A valine on a helix of the phage tail assembly protein from Aestuariivirga sp. lies amid the nonpolar side chains of an 88-residue minibinder. All structures and binding outcomes described here are computed, not measured.

Target sequence, possibly one domain of the protein: MTDTARVKLVRPFRVEERMITEVTIRRPKVRDLRALEKVREPGVTELDQSIAMTATLCDLSTEAMDEMDAADFAAVSVVLGSFLPKAPA

Starting binder: DEELVYSAEGVIADMKRIAEEVLDELDPNDPDGRIVKEFLEKEGMSKEKAVRKLIKNLPFVGVYFGPMKDPEMDALRALYRLVRRRRQ

Backbone model:
């Protein structure tokens, strides 16, 4: 039974003294979804929500996420989405 | 680990390939297929442009969604659902 997924980045990036070459995404629990709901405020965009969820599940700060290549972020988002239930039509 | 190790390049390549396959065989009996087909025909949007827009919007269509009254995003979400079902 696998609780995590690893995604090797095309463009590694540096955060302080660490080089981030891959991210490890943990499978979300209900508490993770509830925590993200509580940060929903006026002016918080869907992008902000996506970044916050990804940062939490990858154990990265949102500042670190700001340094990630956008294409790598898209790929991480696809993998993270595989852990989530499919949204109804 | 072992069973769930991905490369970002590979993930994007797979999404593009499968999106192209899905767009070549849209099923009008599938509600998602109908949404995508009708949107592309109404807008005159090419398959290639639809794939590019899907890839650009992956952070929004697959991870989280908010209230939408945007027909383009509705179509991209439908395309994403088709791609995801075929990818699995």
């Amino acid at each position: 039974m696998t609780d995590t997924a690893r995604v090797k980045l095309v463009r590694p990036f540096r955060v302080e003294e660490r080089m981030i070459t891959e991210v490890t995404i943990r499978r979300p629990k209900v508490r993770d979804l509830r925590a993200l709901e509580k940060v929903r405020e006026p002016g918080v965009t869907e992008l902000d929500q996506s970044i916050a969820m990804t940062a939490t599940l990858c154990d990265l700060s949102t500042e670190a996420m700001d340094e990630m290549d956008a294409a790598d972020f898209a790929a991480v988002s696809v993998v993270l989405g595989s852990f989530l239930p499919k949204a109804p039509a | 680990d072992e069973e769930l190790v991905y490369s970002a390049e590979g993930v994007i390549a797979d999404m593009k390939r499968i999106a192209e396959e899905v767009l070549d065989e849209l099923d009008p009996n599938d509600p998602d297929g109908r949404i995508v087909k009708e949107f592309l025909e109404k807008e005159g949007m090419s398959k290639e442009k639809a794939v590019r827009k899907l890839i650009k919007n992956l952070p929004f269509v697959g991870v989280y969604f908010g209230p939408m009254k945007d027909p383009e995003m509705d179509a991209l979400r439908a395309l994403y659902r088709l791609v995801r079902r075929r990818r699995q």

That valine, target Val78, meets binder Val11, Met15 and Leu58, while a binder strand pairs with the target's backbone at Arg6 and Lys8. Each candidate is made from the parent, the best design so far, and ranked against it.

What do V11K and F65Y do to the starting binder?

Prediction: The candidate ranks far lower and cannot be placed reliably on the target. Binder Val11, in the first helix, rests on target Ala75 and Val78, while binder loop residue Phe65 only grazes target Glu46. Burying lysine's charge is a plausible cost, though neither edit is tested alone.

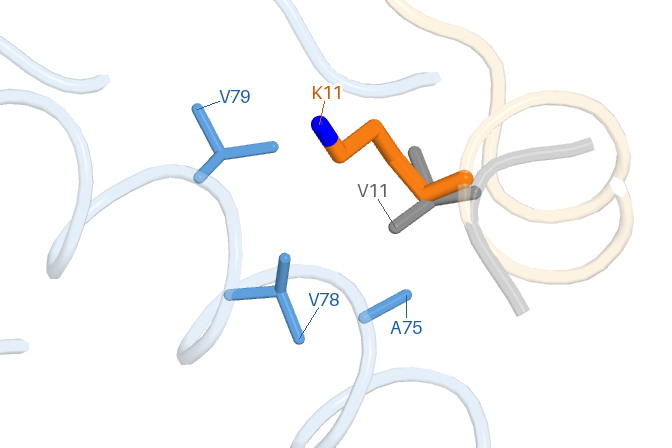
V11K, with the old side chain gray, the new one orange, and target Ala75, Val78 and Val79 blue. Only one of the repeated predictions is pictured each time, with dashes for its possible hydrogen bonds; the text follows the consensus of the predictions, so the two can differ.

How about V11F with R85E?

Prediction: This also ranks far lower, with an uncertain binding position. Binder Arg85 has no lasting contact in the parent, so suspicion falls on position 11, where phenylalanine may be too bulky for target Ala75 and Val78.

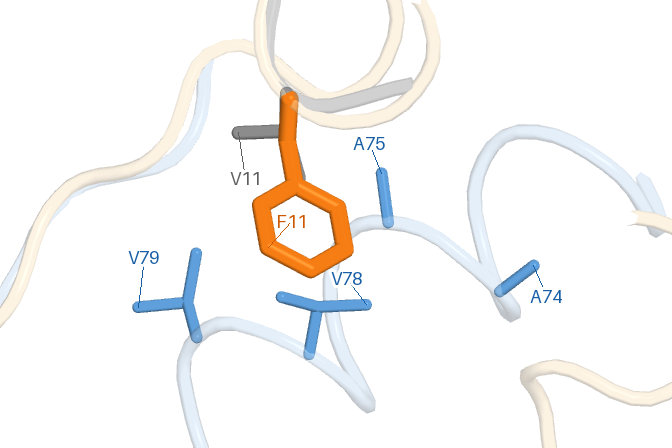
V11F laid onto the parent's pose, near target Ala75 and Val78.

What comes of L4Y and I12F?

Prediction: A far lower rank, and no dependable complex. In the parent, strand residue Leu4 lies against target Thr2 and Ala5, and first-helix Ile12 against target Ala74 and Ala75. Either new ring could crowd these close-fitting surfaces.

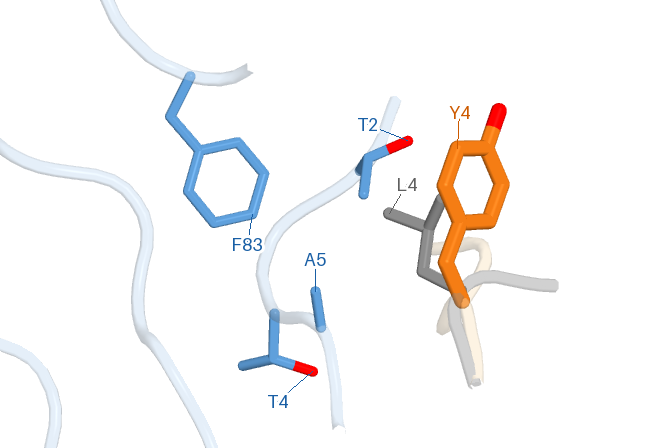
L4Y beside target Thr2, Thr4, Ala5 and Phe83.

How do E3D and R87K fare?

Prediction: The rank hardly moves, and the parent stays. Both edits preserve charge at the interface's edge. Binder position 3 still brushes target Thr2, and binder position 87 gives up only a faint touch on target Val78.

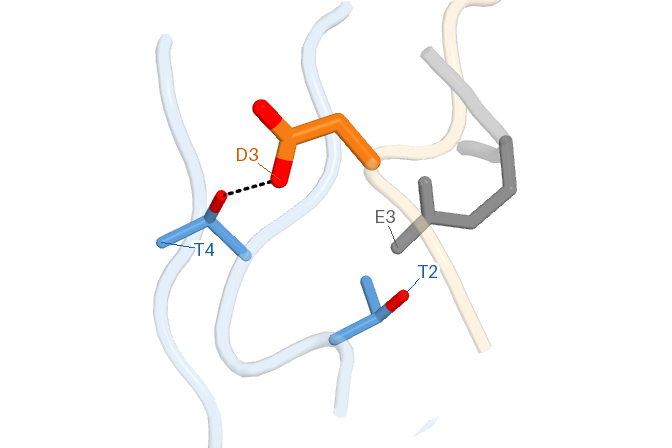
E3D near target Thr2 and Thr4.

What happens with D1S and F65Q?

Prediction: The pair ranks higher and becomes the parent. Binder Ser1 skims target Asp3, and Gln65 in the binder's loop settles against target Pro88. Binder Val63 and Tyr64 gain contacts with target Ser50 and Glu46, although binder Phe60 leaves target Leu47 and binder Arg77 loses its salt bridge to Glu46. The loop may seat better with glutamine, but the credit cannot be divided.

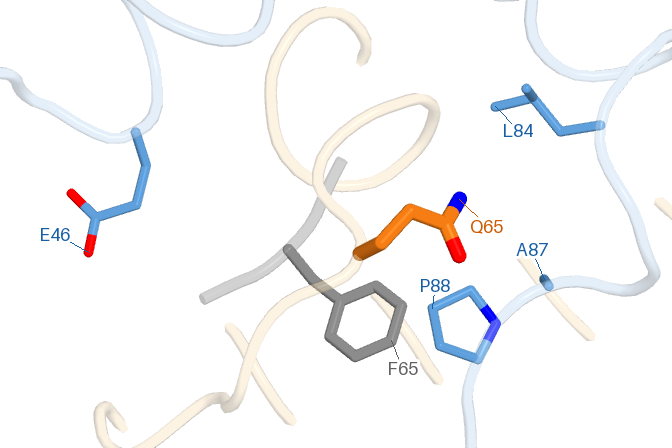
F65Q among target Glu46, Leu84, Ala87 and Pro88.

Where do R77L and R84W leave the design?

Prediction: About level with the parent, so neither is kept. In the binder's fourth helix, Leu77 loses arginine's contact with target Pro88. Binder Trp84 trades hydrogen bonds to the backbone of target Gly81 and Leu84 for packing against Gly81 and Ser82, which may offset the losses.

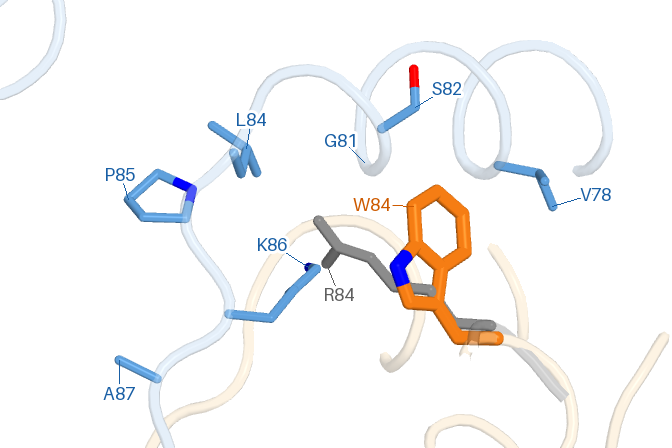
R84W near target Gly81, Ser82 and Leu84.

What does D74R do alone?

Prediction: It ranks higher and is carried forward. Neither side chain steadily touches the target from this fourth-helix position, so the effect seems indirect. Nearby, binder Arg77 gains packing with target Ala87 and a hydrogen bond to the backbone of Pro88, though binder Arg81 now approaches the like-charged target Lys86.

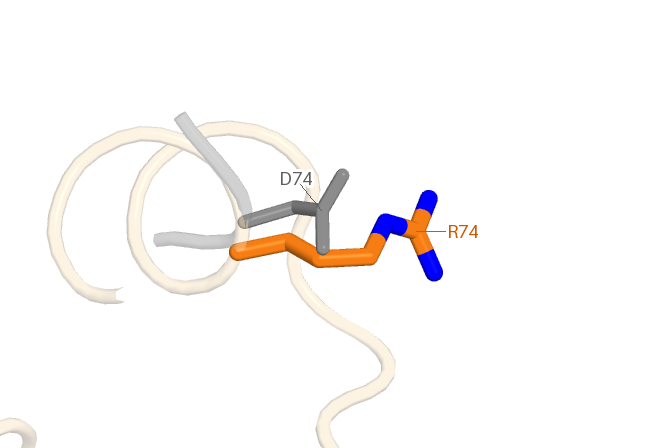
D74R, with no target residue close enough to draw.

And R84W by itself on this parent?

Prediction: The candidate ranks lower. Binder Trp84 leans on target Ser82 but forfeits the hydrogen bonds to target Gly81 and Leu84. Arginine probably suits those backbone oxygens better, yet the same edit made little difference alongside R77L on the earlier parent, so its cost appears to depend on context.

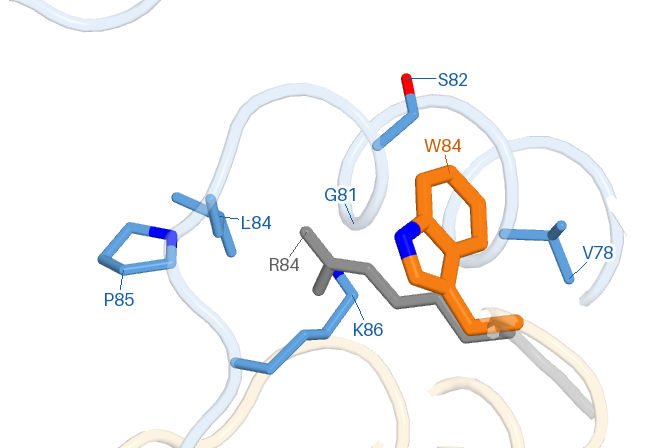
R84W beside target Gly81, Ser82, Leu84 and Lys86.

What follows from I55F and F60W in the binder's third helix?

Prediction: Together they rank far lower. Binder position 55 still only grazes target Ala74, the ring at binder position 60 shifts from target Glu46 to Leu47, and binder Val11 picks up target Val79. These contacts do not explain so large a drop.

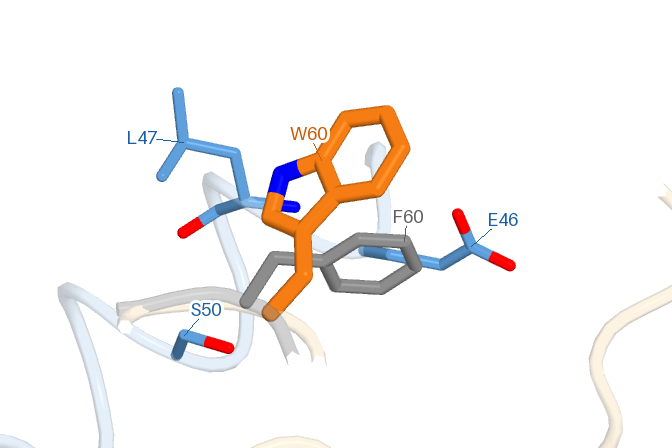
F60W near target Glu46, Leu47 and Ser50.

How do E2L and F60Y compare?

Prediction: They rank about the same and are left behind. Binder position 2 stays peripheral, and binder Tyr60 lies against target Glu46 as phenylalanine does, so its hydroxyl seems to add little. Binder Arg81 moves away from target Lys86 without evident benefit.

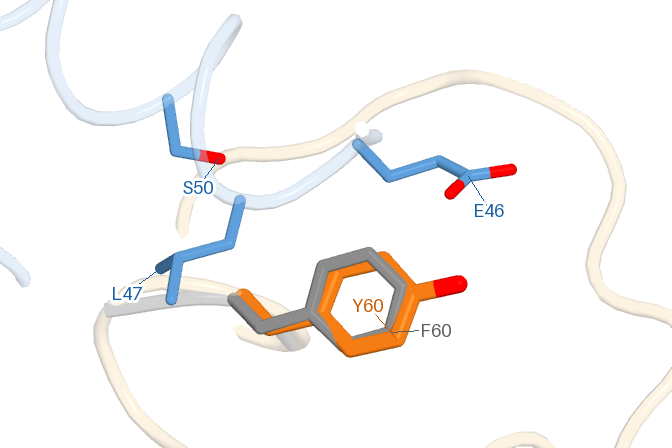
F60Y near target Glu46, Leu47 and Ser50.

What is the effect of V5D in the binder's strand?

Prediction: The rank is essentially unchanged, and Val5 stays. Aspartate turns a light touch on target Arg6 into a salt bridge. The cost of drawing both charges away from water may cancel their attraction.

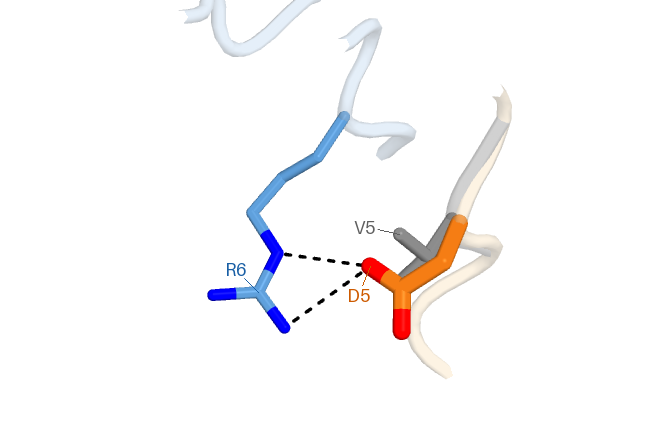
V5D beside target Arg6.

What about R81N in the fourth helix?

Prediction: This edit ranks higher, giving a new parent. Binder Asn81 keeps the hydrogen bond to the backbone of target Ala87 and packs against target Lys86, where arginine placed a like charge. Binder Asp32 now forms a salt bridge with that lysine, and binder Arg74 and Arg77 reach target Ala89. Relief of repulsion is a likely reason.

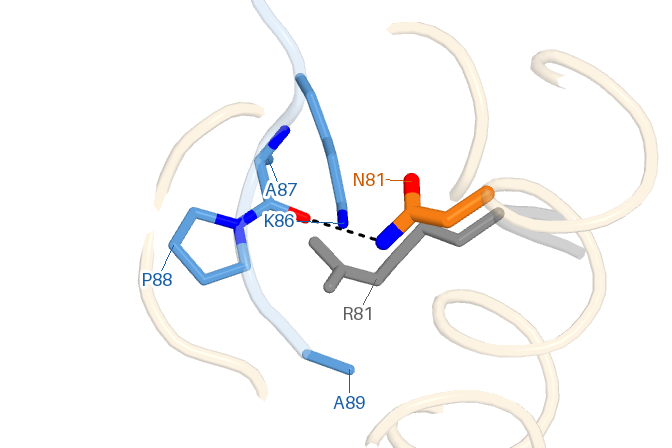
R81N with target Lys86, Ala87, Pro88 and Ala89.

How does R77K combine with N81R?

Prediction: The combination ranks far lower. Both binder positions lose their hydrogen bonds to the target's tail and merely brush its Ala87, while the salt bridge from binder Asp32 to target Lys86 disappears. Undoing R81N probably explains part of this, and lysine may substitute poorly for arginine's broad hydrogen-bonding group.

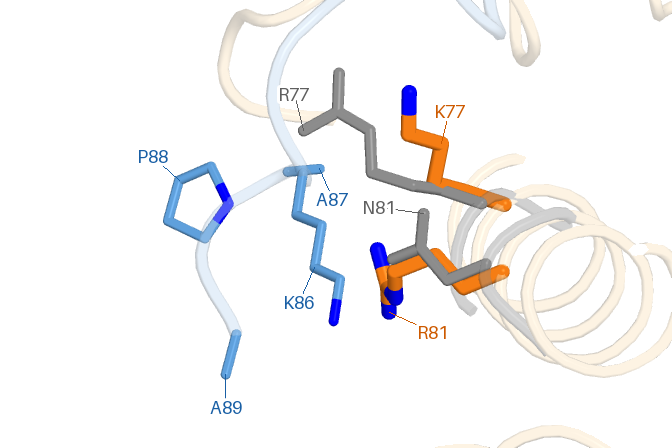
N81R and R77K along target Lys86 to Ala89.

Where do V5I and L58G land?

Prediction: Lower than the parent. Binder Ile5 loosens the packing that valine now has with target Arg6 and Lys8. Binder Gly58 has no side chain to cover target Ala74 and Val78, and neighbouring Pro59 shifts, losing its hydrogen bond to target Ser50. Lost nonpolar cover and a more flexible helix could both contribute.

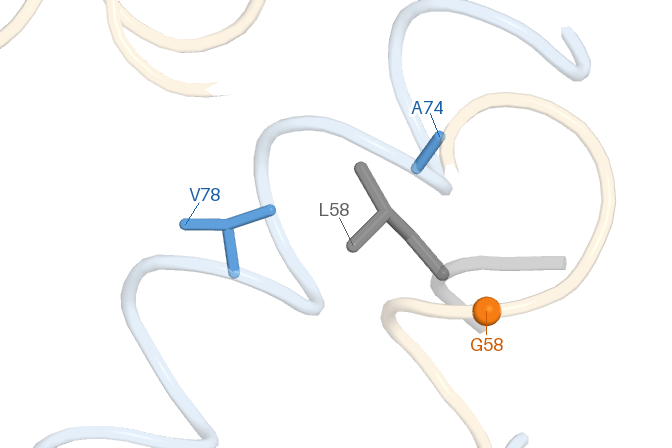
L58G opposite target Ala74 and Val78.

What do P59L and N81W bring?

Prediction: The design ranks far lower. Binder Leu59 touches target Leu47 and Phe73 but lacks proline's contact with Ala74 and backbone hydrogen bond to Ser50. Binder Trp81 rests on target Lys86 and Ala87 without asparagine's hydrogen bond, and binder Arg74 and Arg77 release target Ala89. Added bulk at either site may displace well-aligned contacts.

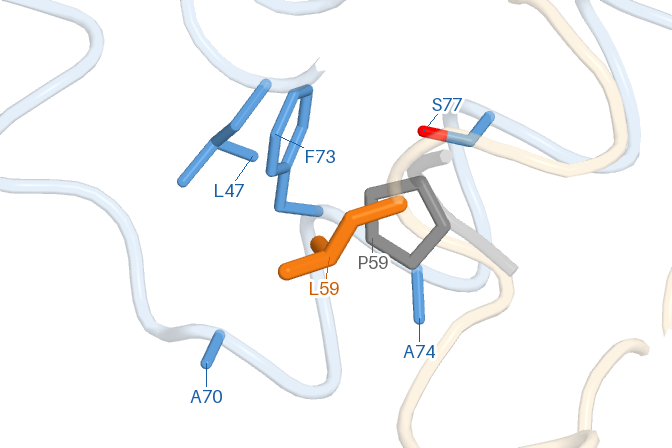
P59L among target Leu47, Phe73, Ala74 and Ser77.

How do F60R and G62A turn out?

Prediction: They rank higher, and both are kept. Binder Arg60 replaces a ring's contact with target Glu46 by a salt bridge and also lies against target Leu47. Binder Ala62 firms up glycine's faint contact with target Ser77, which binder Pro59 now meets too. Charge pairing and a helix-favoring methyl group may each help, though neither is isolated.

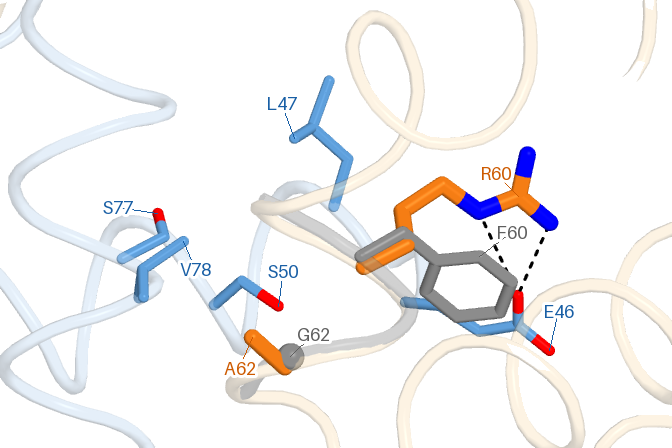
F60R and G62A with target Glu46, Leu47 and Ser77.

Which design ranks highest overall?

The one carrying D1S, F60R, G62A, F65Q, D74R and R81N ranks far higher than the start, with a confidently predicted interface.

Final binder: SEELVYSAEGVIADMKRIAEEVLDELDPNDPDGRIVKEFLEKEGMSKEKAVRKLIKNLPRVAVYQGPMKDPEMRALRALYNLVRRRRQ

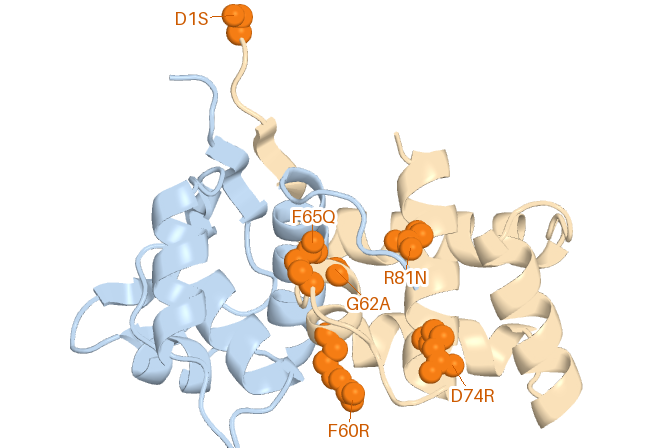
The final complex, with the target pale blue, the binder pale orange and side chains that differ from the start as orange spheres.

What does this target want from a binder?

The predictions favor backbone pairing from binder Leu4, Tyr6 and Ala8 to target Arg6 and Lys8, beside nonpolar cover of target Ala74, Ala75 and Val78 by binder Val11, Ile12, Met15 and Leu58. In the third helix, they favor Pro59, with Arg60 facing target Glu46 and a small Ala62 against target Ser77. Along the target's tail, they favor hydrogen-bond donors that reach its backbone: binder Arg77, Asn81 and Arg84.

They disfavor a positive charge at binder position 81, near target Lys86. On the less direct evidence of paired edits, they also argue against charge at binder position 11, aromatic rings at 4, 11, 12 or 55, glycine at 58, leucine at 59 and tryptophan at 60 or 81.